An antibody Fv against a winged helix-turn-helix transcriptional regulator

The starting design is an antibody Fv modelled against a winged helix-turn-helix transcriptional regulator, or possibly one domain of it, where it sits across a helix and the loop that follows. Structures and binding effects alike are computed rather than measured, and may be mistaken.

Target: MADLDRSRNLWPQIADDLRRRLRSGEWAPGERFPGTVALAAEYGTAQATTQKAVVALRAEGWLRLEVGQGNYVTDTPPDGA

Starting design: VH: EVQLQESGAELMKPGASVKISCKATGYTSKDYIMEWIKQRPGHSLEWIGEIYFPTGQTYYNEKVKGKVTFTADASSNTAYMQLSSLTSEDSAVYYCARVNMLQLYWGQGTTLTVSS VL: DIELTQSPATLSVTPGDSVSLSCRASQSIGKKLHWYQQKSHESPRLLIKYASKLESGIPSRFSGSGSGTDFTLSINSVETEDFGVYFCQQSFSLQYTFGGGTKLDIK

The two are predicted to dock like this:
């Protein structure tokens, strides 16, 4: 678990920690990514905060949304090219 | 292709400190993790910990807490590992490895010998 | 920590033989198991990631299988360049651990 600076905006820090975890291979390409409720519990923050982080990761090409099923790690993640 | 160049072999006395460097060349992104791995002669590989370049966040194997410090210099693409209060147990080859989705680029290792 | 137990400790073979190396985890780790080769005086080389995915540039005679607690690295028709030590490594937990290794020797 990353040490968050709670005196600063949390969602960019959570996004940074999730990028690190993604780069470490914690989730394989195609694997189901945790939902925002689970992430909020993990980081001790509001769901809206983790949703901002997840939206950013999706925009960056880390995740793809399967409607009704959640987010999945993309088959060709960023900087893996 | 990414290449990692580690600093040269070190011969140290007990109680001293040493700083091993690992410079990355030929890479396309600063968004990566540097892993540090120890291998004593005749032993398996032992994960020491990692540093995440974009944030400087560090994670250490619990067995080496207080012994090891990781730092990074993004401008030179160099990661550092400092070992303190050296003992003969610290004699080993130390590898750095850059990780992106388990895409691994290993340094050639730095041999550290601690003798009285 | 998650303990990885590799067997056998040493395996002596003739080039052309096919072999299987075992790695067992002390708890279920899904497919978060990776295989490395280390030749004498060299850094380790990743062979297989996520139990069965062959790393780019690794010969197709290498393959991996398993999930949960039992994993196997197979080498079909061993070549002389394959001799060395093979390690498994788990990434299920941040406290990453390696197995003790299997040494593949020429007979």
């Amino acid at each position: 678990m990353a040490d968050l600076d709670r005196s600063r905006n949390l969602w960019p820090q959570i996004a940074d920690d999730l990028r690190r975890r993604l780069r470490s291979g914690e989730w394989a390409p195609g694997e189901r990514f945790p939902g925002t409720v689970a992430l909020a519990a993990e980081y001790g923050t509001a769901q809206a905060t983790t949703q901002k982080a997840v939206v950013a990761l999706r925009a960056e090409g880390w995740l793809r949304l399967e409607v009704g099923q959640g987010n999945y790690v993309t088959d060709t993640p960023p900087d893996g090219a | 292709e990414v290449q990692l160049q580690e600093s040269g072999a070190e011969l140290m006395k007990p109680g001293a400190s040493v700083k091993i460097s690992c410079k990355a060349t030929g890479y396309t992104s600063k968004d990566y993790i540097m892993e540090w791995i120890k291998q004593r002669p005749g032993h398996s590989l032992e994960w020491i910990g990692e540093i995440y370049f974009p944030t400087g966040q560090t994670y250490y194997n619990e067995k080496v807490k207080g012994k090891v410090t990781f730092t990074a210099d993004a401008s030179s693409n160099t990661a550092y590992m400092q070992l303190s209060s050296l003992t003969s147990e610290d004699s080993a080859v130390y590898y750095c490895a850059r990780v992106n989705m388990l895409q691994l680029y290993w340094g050639q290792g730095t041999t550290l010998t601690v003798s009285s | 920590d998650i303990e990885l137990t590799q067997s056998p400790a040493t395996l002596s073979v003739t080039p052309g033989d096919s072999v299987s190396l075992s790695c067992r985890a002390s708890q279920s780790i899904g497919k978060k198991l990776h295989w490395y080769q280390q030749k004498s005086h060299e850094s380790p080389r990743l062979l297989i990631k996520y139990a069965s995915k062959l790393e780019s540039g690794i010969p197709s005679r290498f393959s991996g299988s398993g999930s949960g607690t039992d994993f196997t690295l197979s080498i079909n028709s061993v070549e002389t360049e394959d001799f060395g030590v093979y390690f498994c490594q788990q990434s299920f937990s941040l406290q990453y651990t390696f197995g003790g290794g299997t040494k593949l020797d020429i007979k």

Heavy-chain residues carry the prefix H:, light-chain residues L:, and target residues none. Numbering is sequential along each chain and follows no antibody scheme.

The heavy chain covers the charged helix. H:E50 forms a salt bridge with R20 and H:D31 with R23, while H:I33, H:Y52 and H:Y59 pack against R20. H:M101 reaches P29, W62 and P77. The light chain meets the loop, with L:Y50 lying on G25 and A28 and L:K32 pairing with E31.

The first round makes the replacements H:Y32→W/H:T55→Y, and predicted binding is about unchanged. H:Y55 adds a hydrogen bond to D16, but H:W32 finds no lasting contact, and H:D31 loses its packing and backbone hydrogen bond with R23. Gains and losses may cancel, and the starting design is kept.

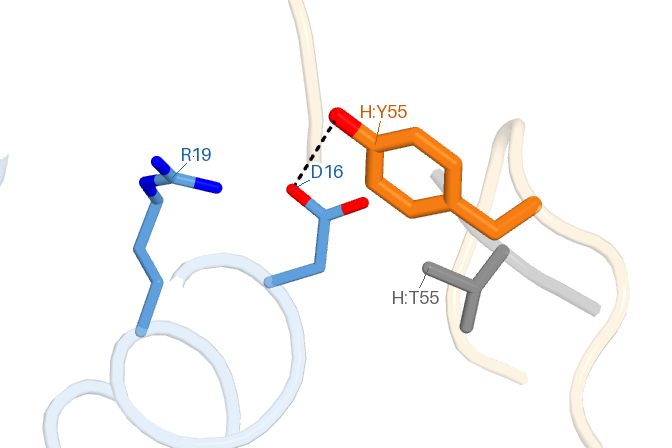
H:T55→Y beside D16 and R19, with the old side chain gray, the new one orange and target residues blue. Dashes in these pictures mark polar contacts in a single prediction; the discussion ignores those that don't recur across predictions.

With H:T55→L/L:L94→P, the design ranks lower. H:T55 had rested on D16, and L:L94 had grazed R20. Leucine offers a carboxylate no polar partner, and proline may constrain CDR-L3, but the variant cannot be placed reliably, so both explanations are tentative.

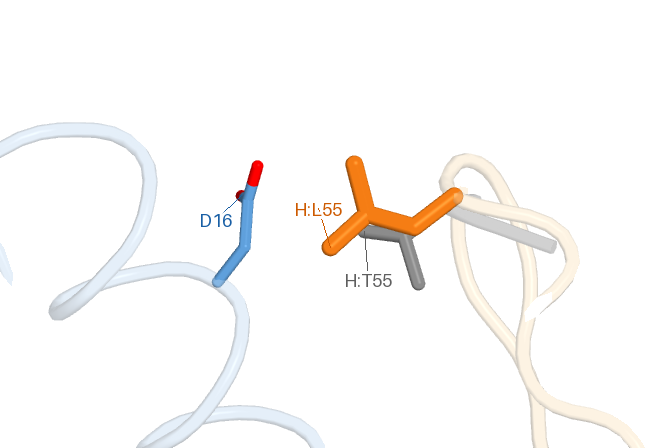
H:T55→L with target residue D16.

H:Y52→R/H:T55→Y brings a large predicted loss, again with an uncertain binding position. Tyrosine at H:55 was tolerated in the first round, so suspicion falls on H:R52, which puts a positive charge where a ring lay against R20.

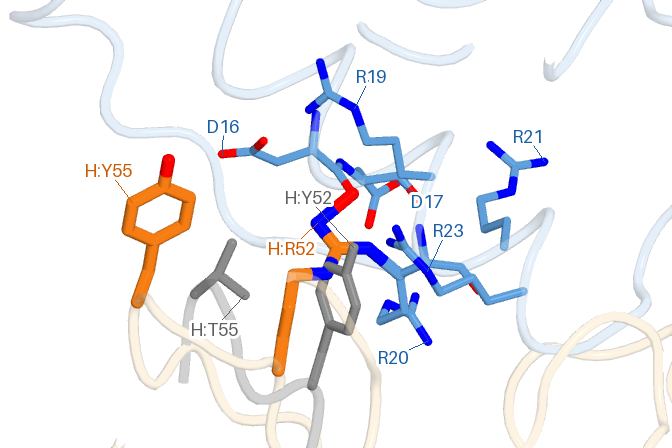
H:Y52→R/H:T55→Y among D16, D17, R19, R20, R21 and R23.

After L:Y50→V/L:Y96→F, predicted binding is much weaker, and no dependable model of the complex emerges. L:Y50 had covered G25 and A28 and hydrogen-bonded to the G25 backbone, whereas L:Y96 had only brushed S24. Valine lacks both the flat ring and the hydroxyl, making it the likelier cause.

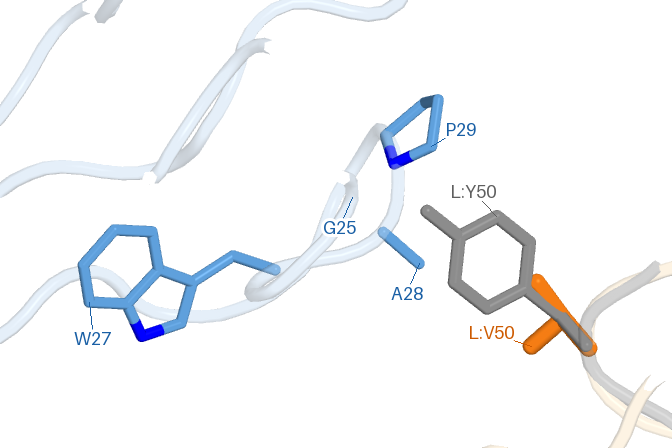
L:Y50→V near G25, W27, A28 and P29, with the variant laid onto the earlier design's pose.

The pair H:S29→L/H:Y32→R ranks far lower. Leucine cannot keep the serine's hydrogen bond to D79, and the new arginine may be repelled by nearby R23. The variant's placement is too doubtful to confirm either idea.

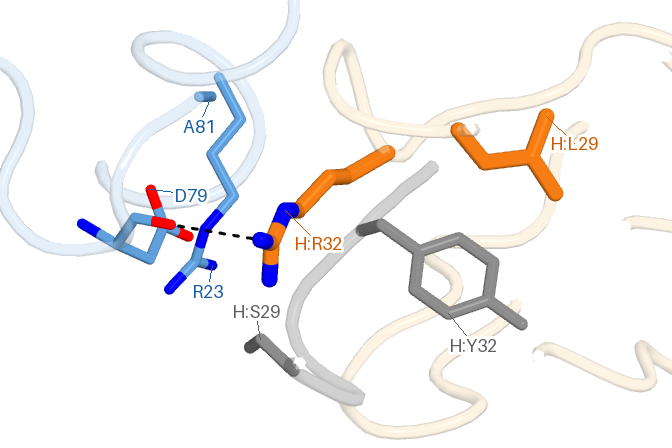
H:S29→L/H:Y32→R with R23, D79 and A81.

L:L94→S/L:Y96→K yields a predicted gain. Both new CDR-L3 side chains touch the target only lightly, as the old ones did. The added contacts lie elsewhere: L:S91 hydrogen-bonds to the G25 backbone, H:S29 to the G80 backbone, and L:K32 packs against E26. Shedding bulk may let the light chain settle closer, and lysine may suit the carbonyls exposed where the helix ends at S24. Both replacements are carried forward in the best design so far.

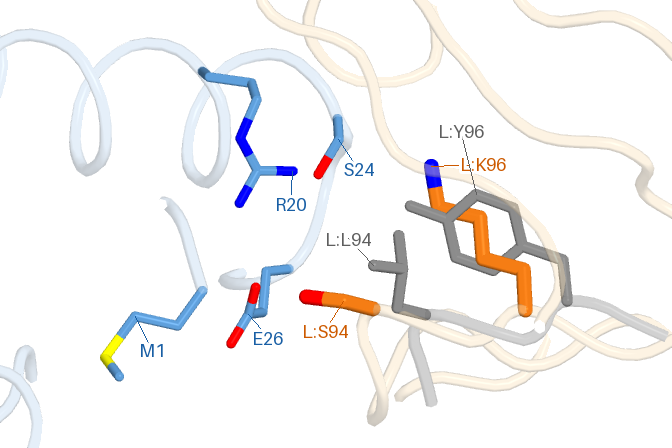
L:L94→S/L:Y96→K near M1, R20, S24 and E26.

On this new background, H:I33→T/H:Y59→D gives much weaker predicted binding. H:T33 hydrogen-bonds to R23 and H:D59 forms a salt bridge with R20. However, the isoleucine's packing on R20, R23 and S24 is gone, as are the tyrosine's packing on A2 and R20 and its hydrogen bond to D17. New polar bonds seem poor compensation for so much lost surface.

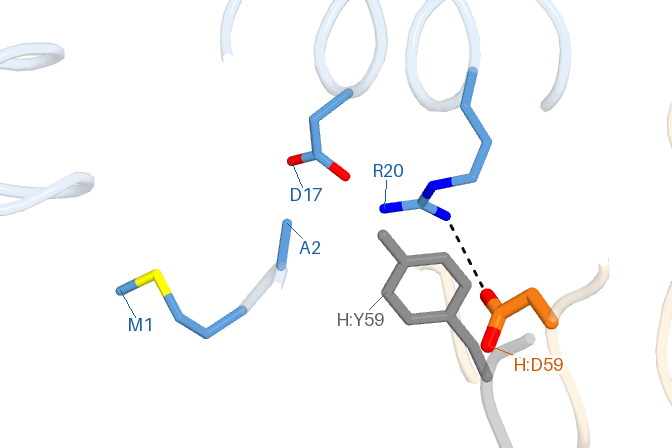
H:Y59→D with M1, A2, D17 and R20.

Trying H:I33→M/H:Y59→L at the same positions produces a predicted loss. Methionine packs only on R20, and leucine makes no lasting contact, although H:Q57 now engages R20. Hydrophobicity alone appears insufficient: H:33 may need a compact, branched shape, and H:59 a ring with a polar tip.

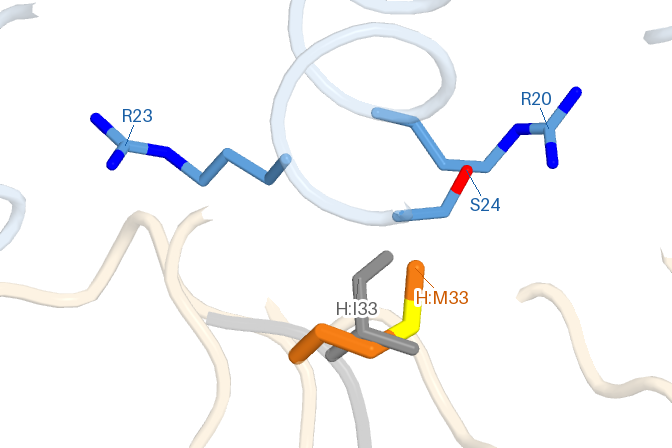
H:I33→M beside R20, R23 and S24.

The variant H:Y52→D/H:N100→D ranks lower. H:D52 keeps contact with R20 and gains a salt bridge with R23, but gives up the tyrosine's packing on R19. H:D100 loses the asparagine's hydrogen bond to R23. Both charges have now accompanied losses at H:52, suggesting that the ring matters, perhaps as a broad surface for arginines to lie against.

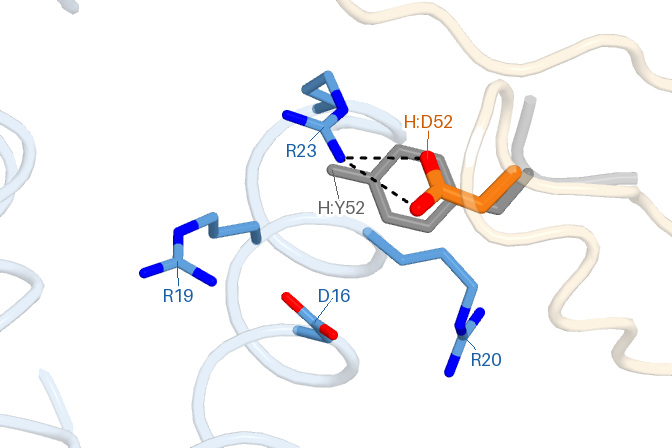
H:Y52→D among D16, R19, R20 and R23.

Predicted binding is weaker with H:E50→D/L:S94→W. The shorter acid still pairs with R20, and the tryptophan finds no stable partner. Meanwhile H:Y52 loses its packing on R19, and L:K32 its packing on E26. A shorter reach or added bulk could shift the Fv, but the two cannot be separated here.

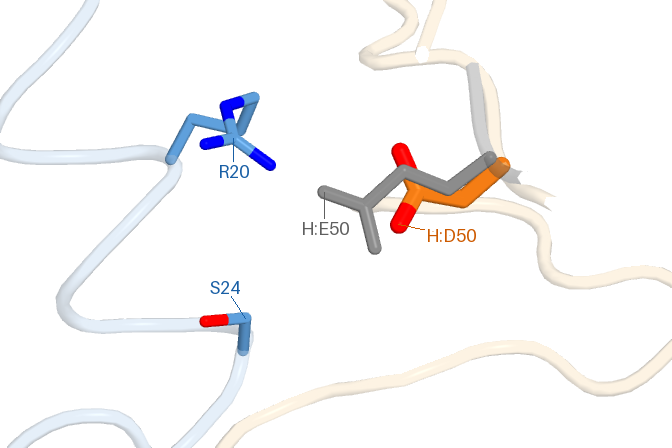
H:E50→D with R20 and S24.

A large predicted loss follows H:D31→Y/L:Y50→M. H:Y31 retains the packing and backbone hydrogen bond with R23 but cannot form the salt bridge. L:M50 touches only A28, where tyrosine had spread over G25, W27, A28 and P29 and bonded to the G25 backbone. Either loss could matter, and both variants lacking L:Y50 have fared badly.

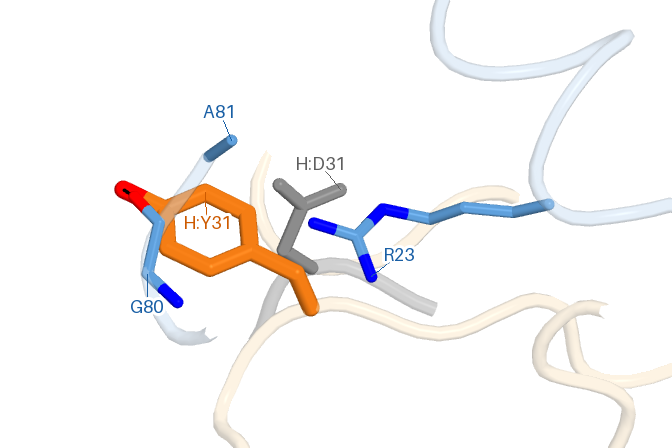
H:D31→Y near R23, G80 and A81.

With H:T55→S/H:N100→E, predicted binding is stronger. Serine packs on D16 as threonine did, while glutamate gives up the hydrogen bond to R23 and only skims it. H:E50 adds packing on R20 and H:M101 on D79, but H:D31 and H:Y59 each lose a hydrogen bond. These contacts do not clearly explain the gain, though an acid near R23 may help at a distance. The pair joins the best design so far.

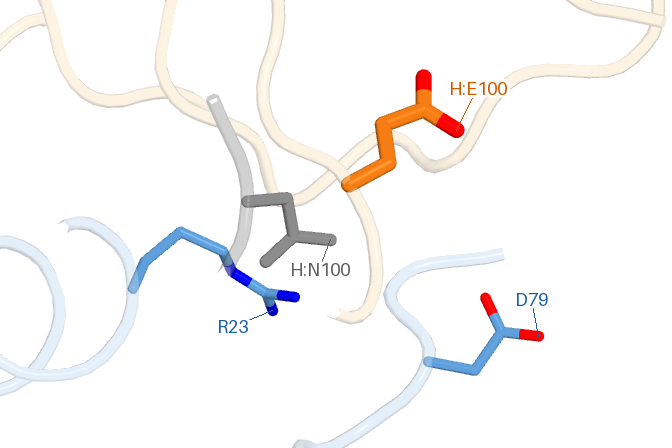
H:N100→E with R23 and D79.

H:I33→V/H:Q57→R ranks far higher. The glutamine had merely packed on D16 and D17, whereas arginine forms a salt bridge with D16, still packs on D17 and hydrogen-bonds to the D3 backbone. H:S55 now hydrogen-bonds to D16 too. Valine keeps the packing on R23 and S24 but lets go of R20. A long cation suits this acidic patch and plausibly drives the gain, though it is not tested alone. Both replacements are kept.

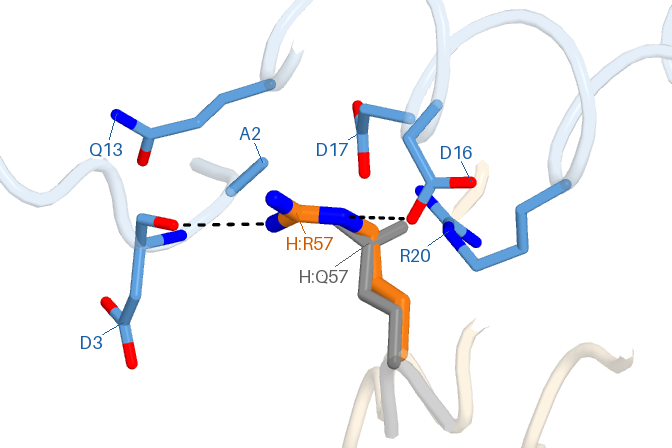
H:Q57→R among A2, D3, Q13, D16, D17 and R20.

H:F53→M/L:S91→G leaves the ranking about level. Neither side chain at H:53 holds the target. Glycine forfeits the serine's hydrogen bond to G25, while H:M101 gains a backbone hydrogen bond with R23, which may compensate. The pair is not adopted.

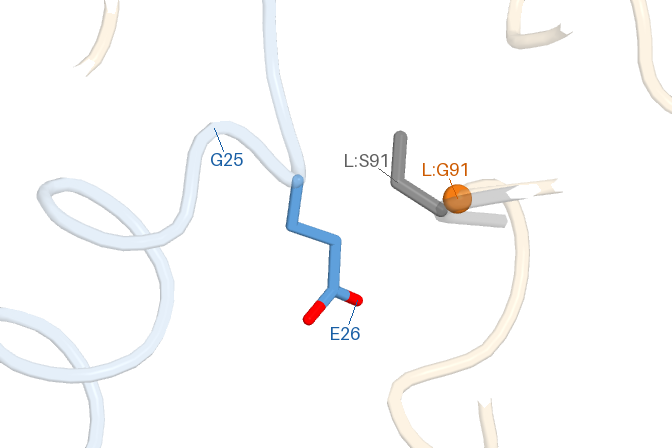
L:S91→G beside G25 and E26.

For H:E100→D/L:S91→G, there is no clear predicted gain or loss. Aspartate packs on R23 and forms the salt bridge that glutamate lacked, while the hydrogen bonds from L:S91 to G25 and from L:K96 to S24 disappear. An added salt bridge need not improve the whole interface, and the best design so far stands.

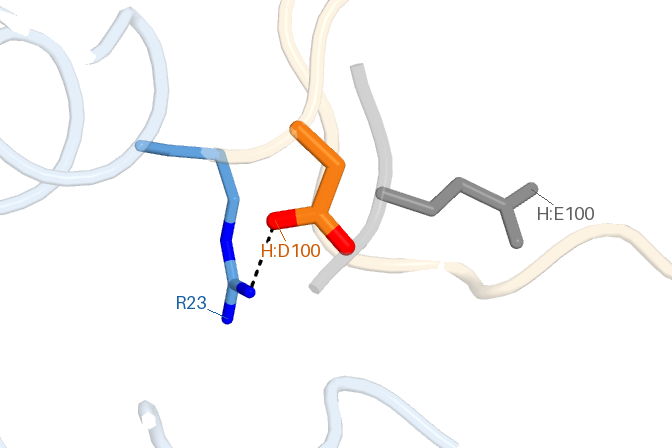
H:E100→D with target residue R23.

H:R57→K/L:K96→Y makes predicted binding much weaker and leaves the binding position uncertain. Lysine keeps the charge at H:57 but lacks the broad guanidinium group that may let arginine hold D16 and D3 together. Restoring tyrosine at L:96 removes the amine that bonded to S24. Either could be responsible, and the pair is set aside.

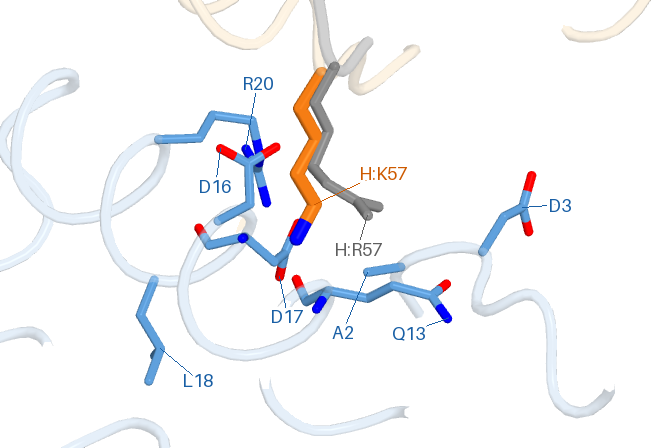
H:R57→K near A2, D3, Q13, D16, D17, L18 and R20, with the variant laid onto the earlier design's pose.

The best design overall carries H:I33→V/H:T55→S/H:Q57→R/H:N100→E/L:L94→S/L:Y96→K. It ranks far higher than the start, and its interface is modelled with confidence.

Final design: VH: EVQLQESGAELMKPGASVKISCKATGYTSKDYVMEWIKQRPGHSLEWIGEIYFPSGRTYYNEKVKGKVTFTADASSNTAYMQLSSLTSEDSAVYYCARVEMLQLYWGQGTTLTVSS VL: DIELTQSPATLSVTPGDSVSLSCRASQSIGKKLHWYQQKSHESPRLLIKYASKLESGIPSRFSGSGSGTDFTLSINSVETEDFGVYFCQQSFSSQKTFGGGTKLDIK

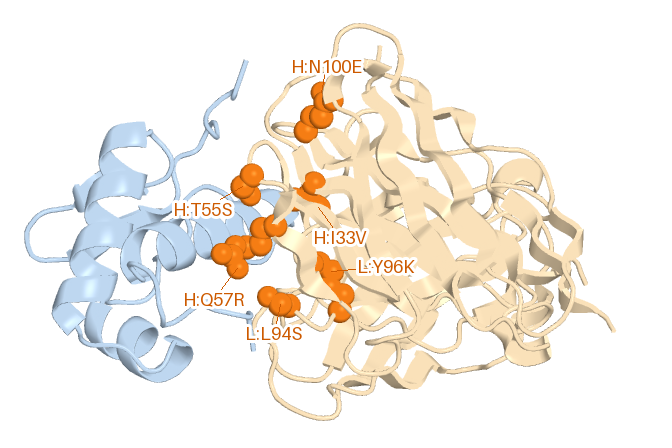
The whole final complex, with the target pale blue, the binder pale orange and side chains that differ from the start as orange spheres.

Because every round changes two residues, lessons about single positions remain inferences. Along the helix, the predictions favor matched charges backed by packing: H:E50 for R20, H:D31 for R23, and H:R57 with a small hydroxyl at H:55 for D16. They favor tyrosines at H:52 and H:59 against R20, and a branched hydrophobic residue at H:33 over R23 and S24. Either acid appears acceptable at H:100. At the helix end and loop, they favor polar partners: L:K96 for S24, L:S94 for E26, L:K32 for E31, and L:Y50 to cover the loop and bond to its backbone.

The predictions argue against trading those tyrosines for charged or aliphatic side chains, placing new arginines beside R20 or R23, and putting tryptophan or proline at L:94. Even shortening H:E50 or swapping H:R57 for lysine accompanies a predicted loss, so a matching charge seems to serve best when its reach and shape also fit.